User: The target is a DUF4873 domain-containing protein from Pseudonocardia, possibly a single domain of it: MTADDEGYRGPATLVVAGETIDVEVLLDARHEPFDGRLHWSGRVRACRRLGELLGTRGGPAEIRTPGHAAVGTLSEPDPWNRFRITGTGPPPFGLDGPPPPETD

The starting binder is a nanobody: QVQLQESGGGLVQAGGSLRLSCAASGSVSGIILMGWYRQAPGKQRELVAHSLIGATPFYADSVKGRFTISRDNAKNTVYLQMNSLKPEDTAVYYCNAIQLLPGLVLENYWGQGTQVTVSS

Modelled complex:
Amino acid sequence: MTADDEGYRGPATLVVAGETIDVEVLLDARHEPFDGRLHWSGRVRACRRLGELLGTRGGPAEIRTPGHAAVGTLSEPDPWNRFRITGTGPPPFGLDGPPPPETD
Amino acid sequence: QVQLQESGGGLVQAGGSLRLSCAASGSVSGIILMGWYRQAPGKQRELVAHSLIGATPFYADSVKGRFTISRDNAKNTVYLQMNSLKPEDTAVYYCNAIQLLPGLVLENYWGQGTQVTVSS
């Protein structure tokens, strides 16, 4: 982990494929020196409804936690229907400290 | 490449209103979200509102009921109507856009920011 080892574990709401789905997530964020951007990622606990909506291809989703939201990409589920979600920029949960500088 | 141009910031007394605008130009195909963030001096940039295509808007708790985000998709423009402004709303407001590219690649774009100052 880089300088900011921030995380979130708990409930979230995914807005995906025109639907709203309540899930549980484990997320973290890190500042990546290679592009000067904050990156966030994590896993969505097993969710059959996501599998029904997205199949194995995945797609974009807005993820909402209390007081925060961000857009990320859901990617192919593991065999237990646990999707990975990834994104860049401000994460869908609270961070302490100043934001990273913007780059192209 | 998308460029974002903000307008509408300024100085206003508490209780007043402002309307921010942000227009996207360039290669605007595939923009799925436009939104607003703000940053006060010494504070972290925070989400104010998101407008994702096909979804109800999301608002930070601190602005719910006072701010309204709207879009004109034909003009690739997002607006933020800010009512009942408080000194705590003083910040630089940044426009944000997210573009979905082939291969599920998401690109984030930011405006240069517009200052909003609310005097008591």

Where do they meet?

Expert: The nanobody's CDR loops and part of its framework lie against the target's strands, around Pro60 to Arg64 and His68 to Thr73, and nearby loops. Numbering is sequential along each chain, not an antibody scheme. All structures and outcomes here are computed predictions, untested by experiment.

User: How does the nanobody mutant His50→Trp + Phe58→Leu change binding?

Expert: It is predicted to erode binding, so the starting design remains the incumbent, the best so far. In CDR2, Trp50 keeps histidine's hydrogen bond to target Glu62 and adds contact with Val71. But where Phe58 lay along target Arg64, Gly67, His68 and Ala69, leucine only grazes the surface. The pose shifts, and binder Tyr37, Leu47 and Thr56 lose contacts. Either substitution could be responsible.

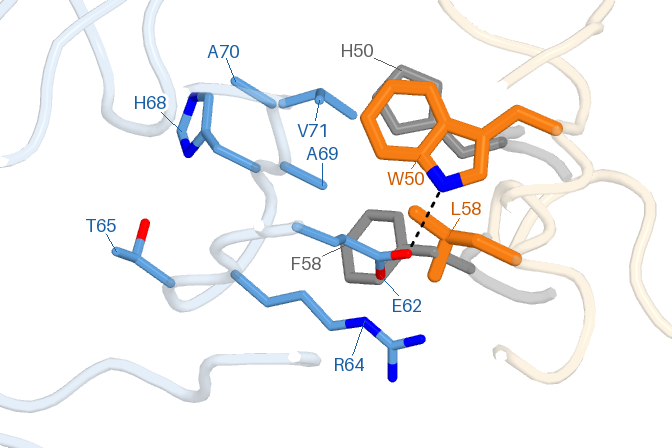
His50→Trp + Phe58→Leu near target Glu62, Arg64 and Ala69, with old side chains gray, new ones orange and target residues blue. Here and below, any dashes link polar atoms that lie close in one sampled model; some don't hold up in repeat predictions, and the text doesn't count them.

User: Should Leu106→Arg be considered a gain-of-binding variant?

Expert: No, it loses a great deal of predicted binding. Leu106 in CDR3 rests on target Val71 and Gly72, whereas the mutant cannot be placed reliably. A long, charged side chain probably suits that nonpolar patch poorly.

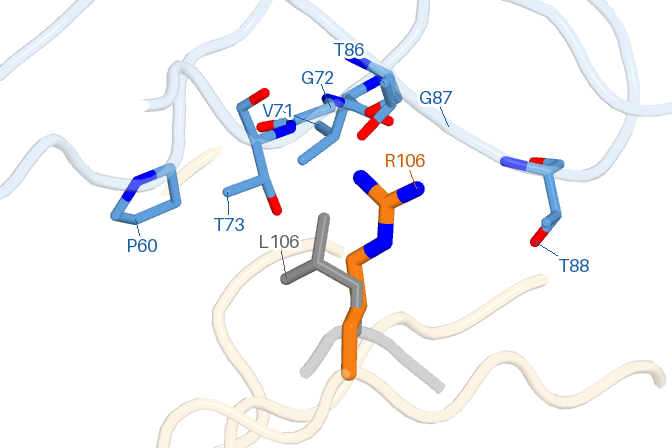
Leu106→Arg laid onto the earlier pose, near target Val71, Gly72 and Thr73.

User: Could Leu52→Gln + Leu100→Phe cost the binder some of its grip?

Expert: Yes, the modelled grip loosens. In CDR2, Gln52 trades leucine's nonpolar contact with target Val15 for a hydrogen bond to Glu62. In CDR3, Phe100 keeps target Pro60 and adds Gly59, but binder Leu104 loses Gly59 and its backbone hydrogen bond to Thr73. Polarity at 52 or crowding at 100 might explain it.

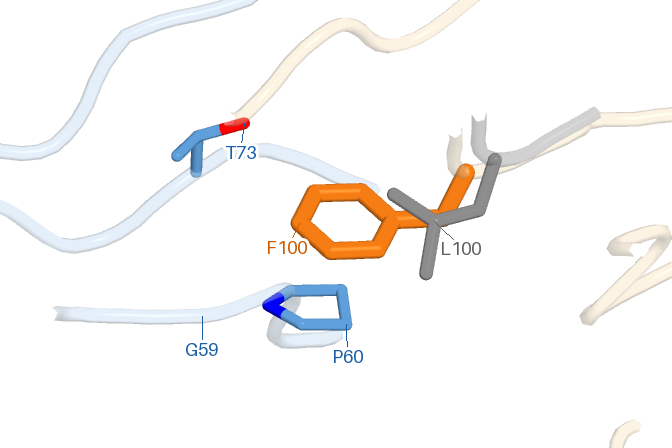
Leu100→Phe beside target Gly59, Pro60 and Thr73.

User: What does His50→Asn + Pro57→Met do to affinity?

Expert: Nothing meaningful; predicted affinity holds steady and the incumbent stays. Asn50 preserves the hydrogen bond to target Glu62 while giving up Ala69 and Ala70, suggesting the ring is dispensable. Met57, like the proline, only brushes target Arg64.

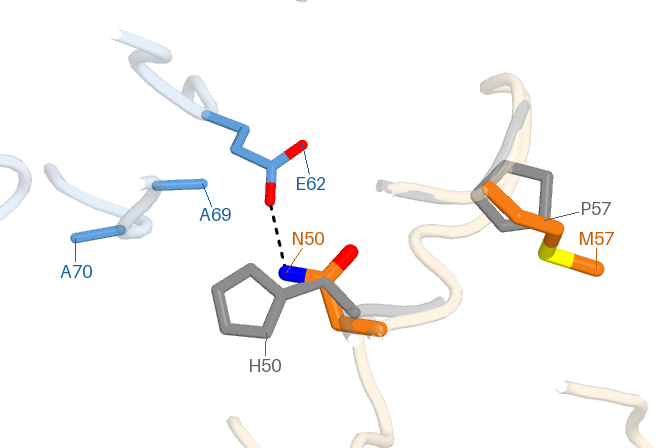
His50→Asn + Pro57→Met with target Glu62, Ala69 and Ala70.

User: Explain briefly how Val105→Ile changes binding.

Expert: It leaves predicted binding as is. Neither side chain at this CDR3 position keeps in contact with the target, so the extra carbon has little to offer.

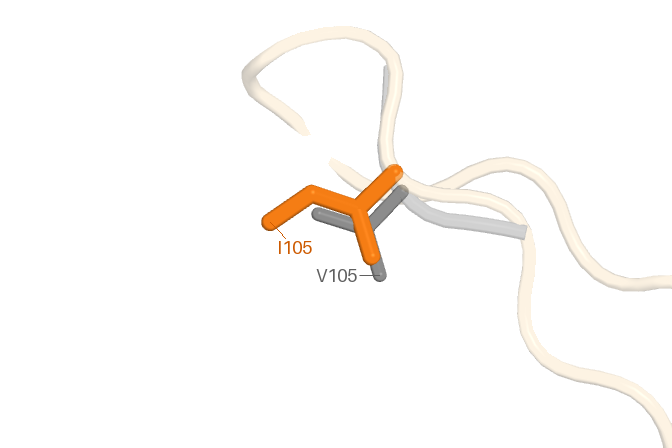
Val105→Ile, with no target residue close enough to draw.

User: Is Leu52→Met + Thr56→Asp a gain-of-binding variant?

Expert: No, it is predicted to be neutral and is not kept. Met52 touches target Glu62 in place of Val15. Asp56 retains threonine's hydrogen bond to target Arg64, which uses the binder's backbone and so probably tolerates a different side chain.

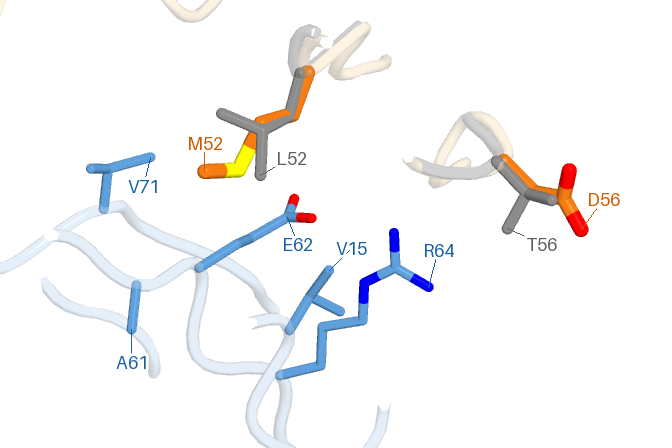
Leu52→Met + Thr56→Asp near target Val15, Glu62 and Arg64.

User: Could Phe58→Ile cost some grip?

Expert: Yes, the predicted grip loosens. Isoleucine keeps target Arg64 but loses Gly67, His68 and Ala69. This stretch seems to favor a broad, flat ring over a branched aliphatic group.

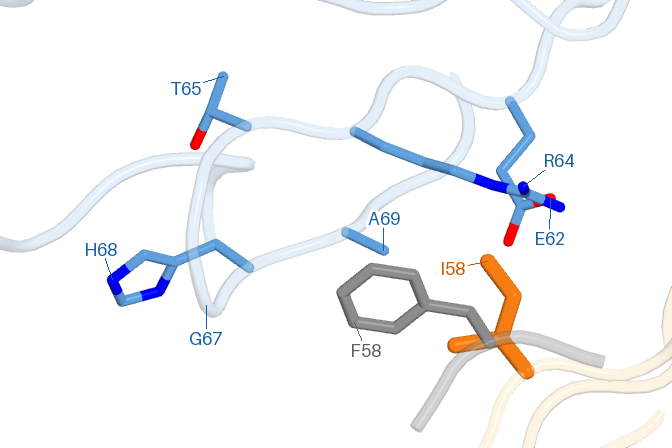
Phe58→Ile beside target Arg64, Gly67, His68 and Ala69.

User: What does Ile98→Met do to affinity?

Expert: It raises predicted affinity, and this mutant becomes the incumbent. Both side chains at this CDR3 position touch target Val71. Nearby, binder Leu52 gains Glu62 and Val71, while His50 loses Ala70. Flexible, unbranched methionine may let the surfaces settle together better, though its own contacts don't explain the gain.

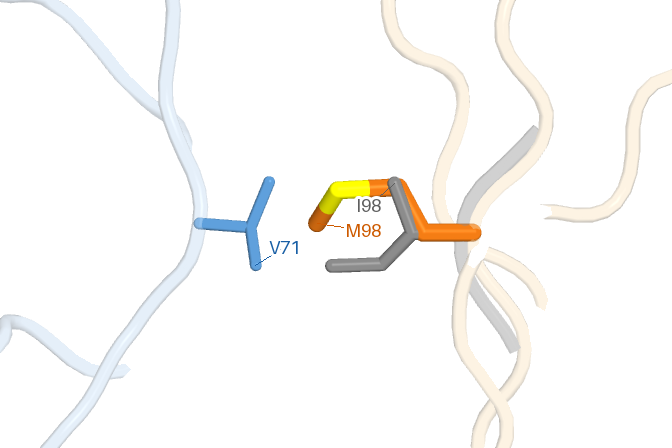
Ile98→Met against target Val71.

User: How does Leu52→Phe change binding?

Expert: It boosts predicted binding and joins Met98 in the incumbent. Leucine touched target Glu62 and Val71; phenylalanine covers those plus Val15 and Ala61, and binder Ala55 now meets Val15 too. The larger ring likely fills this mostly nonpolar patch more completely.

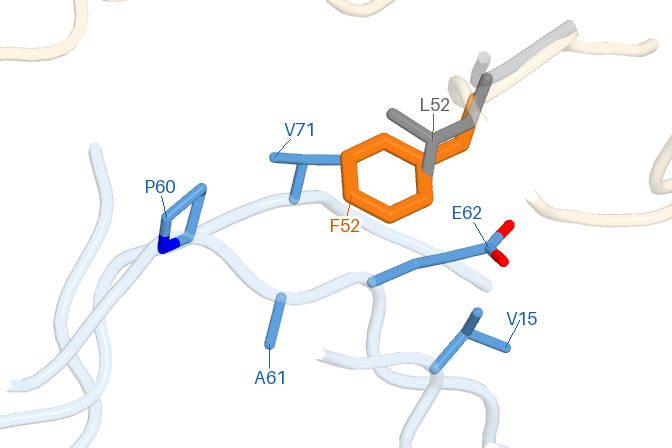
Leu52→Phe among target Val15, Ala61, Glu62 and Val71.

User: Should Ala55→Ser count as a gain-of-binding variant?

Expert: No, computed binding is neutral, so alanine stays. Serine keeps this CDR2 position's contact with target Val15 and adds hydrogen bonds to Glu62 and Arg64. Those may merely replace bonds to water.

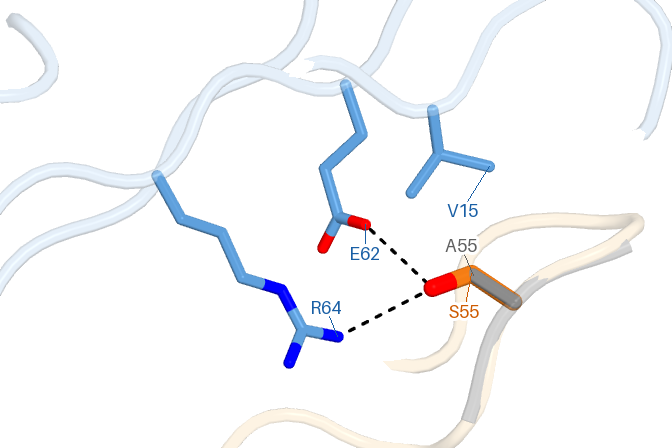
Ala55→Ser near target Val15, Glu62 and Arg64.

User: Could Leu33→Asn + Phe58→Tyr cost some grip?

Expert: No, the modelled grip tightens, and both substitutions enter the incumbent. Asn33 in CDR1 touches target Val71, as leucine did. Tyr58 keeps the ring against target Arg64, His68 and Ala69 and adds a hydrogen bond to the His68 backbone. That bond is a plausible contributor, but neither substitution is tested alone.

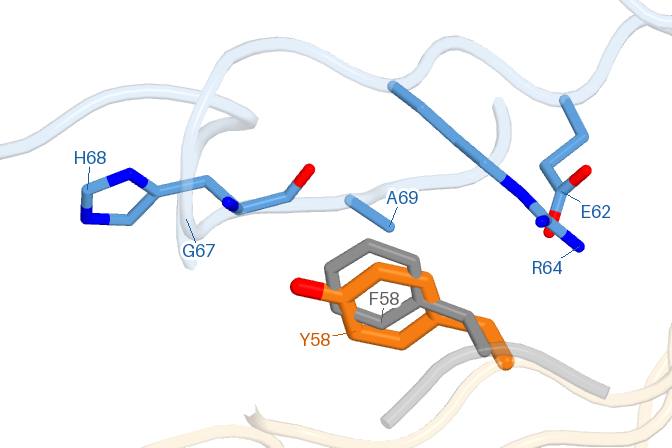
Phe58→Tyr alongside target Arg64, His68 and Ala69.

User: What does Glu107→Lys do to affinity?

Expert: Predicted affinity holds steady, and the incumbent stands. Neither residue at this CDR3 position makes lasting contact with the target, which probably explains why reversing the charge matters so little.

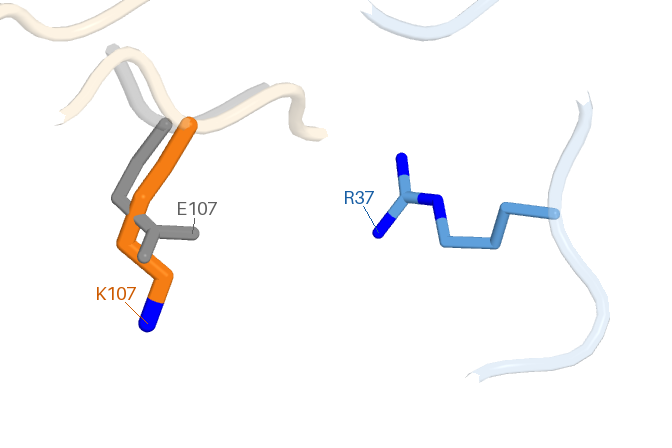
Glu107→Lys with target Arg37.

User: How does Ile32→Tyr change binding?

Expert: It severely erodes predicted binding. Ile32 in CDR1 sits against target Pro60, but with tyrosine no dependable binding arrangement emerges. The ring may be too bulky for that space.

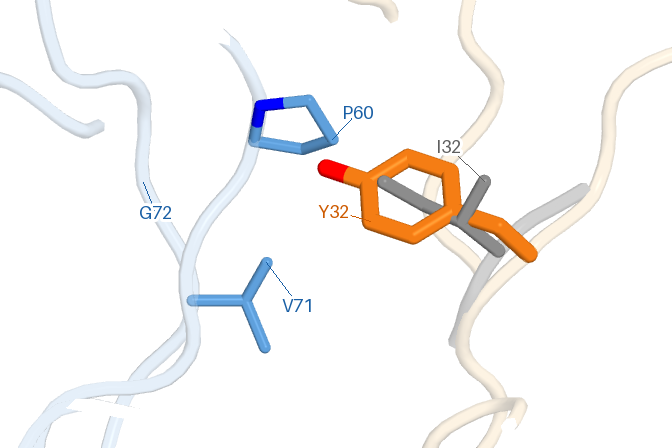
Ile32→Tyr laid onto the earlier pose, near target Pro60, Val71 and Gly72.

User: Is Tyr58→Ile a gain-of-binding variant?

Expert: No, the predicted loss is large. Isoleucine touches target Glu62 and Arg64 but gives up Ala69 and His68, hydrogen bond included. Binder Leu47 also loses Ala69, and Thr56 its backbone bond to Arg64. As with Phe58→Ile, removing the ring appears to leave this stretch poorly covered.

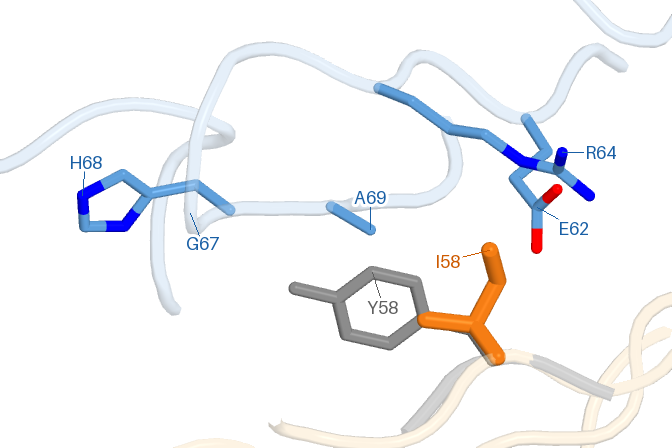
Tyr58→Ile near target Glu62, Arg64, His68 and Ala69.

User: Could Phe52→Met + Leu100→His cost some grip?

Expert: Yes, the predicted grip loosens sharply. Met52 keeps target Pro60, Ala61, Glu62 and Val71 but loses Val15. His100 still touches Pro60, yet binder Leu104 loses Gly58 and Gly59, and Leu106 loses Thr73. The disturbance in CDR3 echoes the Phe100 mutant, hinting that rings fit badly at 100, although both mutants also alter 52.

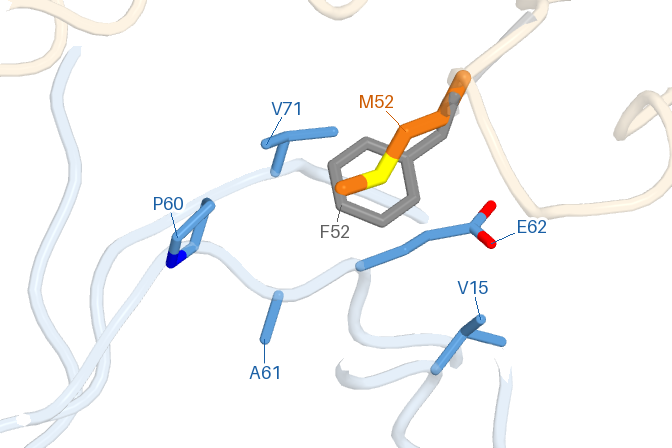
Phe52→Met among target Val15, Pro60, Ala61, Glu62 and Val71.

User: What does Leu104→Ile do to affinity?

Expert: Nothing meaningful in the prediction, so leucine stays. Isoleucine keeps this CDR3 position on target Gly58 and Gly59 and adds Thr73. Elsewhere, binder Tyr58 gains a hydrogen bond to the Gly67 backbone, while Phe52 loses Pro60 and Asn108 its bond to the Thr88 backbone. These changes may offset one another.

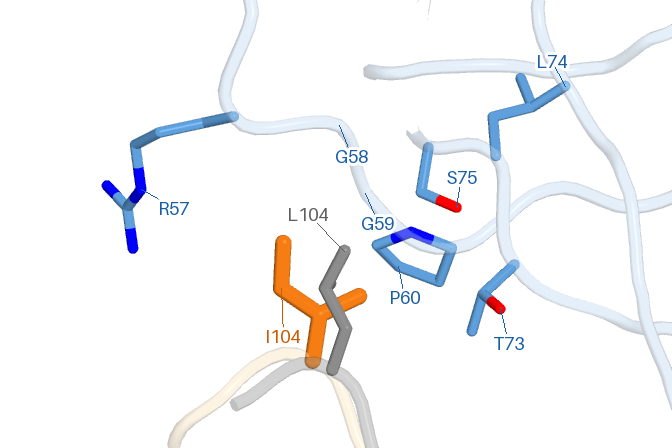
Leu104→Ile near target Gly58, Gly59 and Thr73.

User: Which design is best overall?

Expert: The one carrying Leu33→Asn + Leu52→Phe + Phe58→Tyr + Ile98→Met. It is predicted to bind far better than the start, with a confidently modelled interface: QVQLQESGGGLVQAGGSLRLSCAASGSVSGIINMGWYRQAPGKQRELVAHSFIGATPYYADSVKGRFTISRDNAKNTVYLQMNSLKPEDTAVYYCNAMQLLPGLVLENYWGQGTQVTVSS

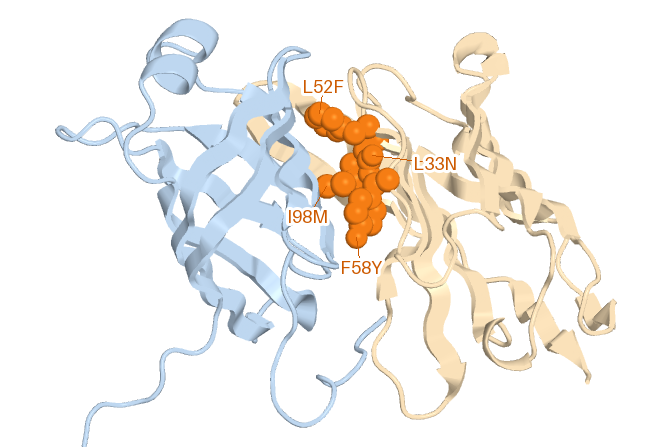
The final complex, with the target pale blue, the binder pale orange and side chains that differ from the start as orange spheres.

User: What does this target want from a binder?

Expert: The predictions favor aromatic rings in CDR2: phenylalanine at 52 over target Val15, Ala61 and Val71, and tyrosine or phenylalanine at 58 along target Arg64, His68 and Ala69. The tyrosine's advantage is seen only together with Asn33. Between them, binder position 50 hydrogen-bonds to target Glu62, for which histidine or asparagine appears sufficient.

Around target Gly58 to Pro60 and Val71 to Thr73, they favor nonpolar, nonaromatic side chains: Ile32, Met98, Leu100, Leu106, and leucine or isoleucine at 104. Framework Tyr37 and Trp110 also meet target Pro90, though neither is varied.

They argue against removing the ring at 58, arginine at 106, tyrosine at 32 and, less certainly, rings at 100. Extra hydrogen bonds from 55, and the changes at the noncontacting positions 105 and 107, bring no predicted benefit.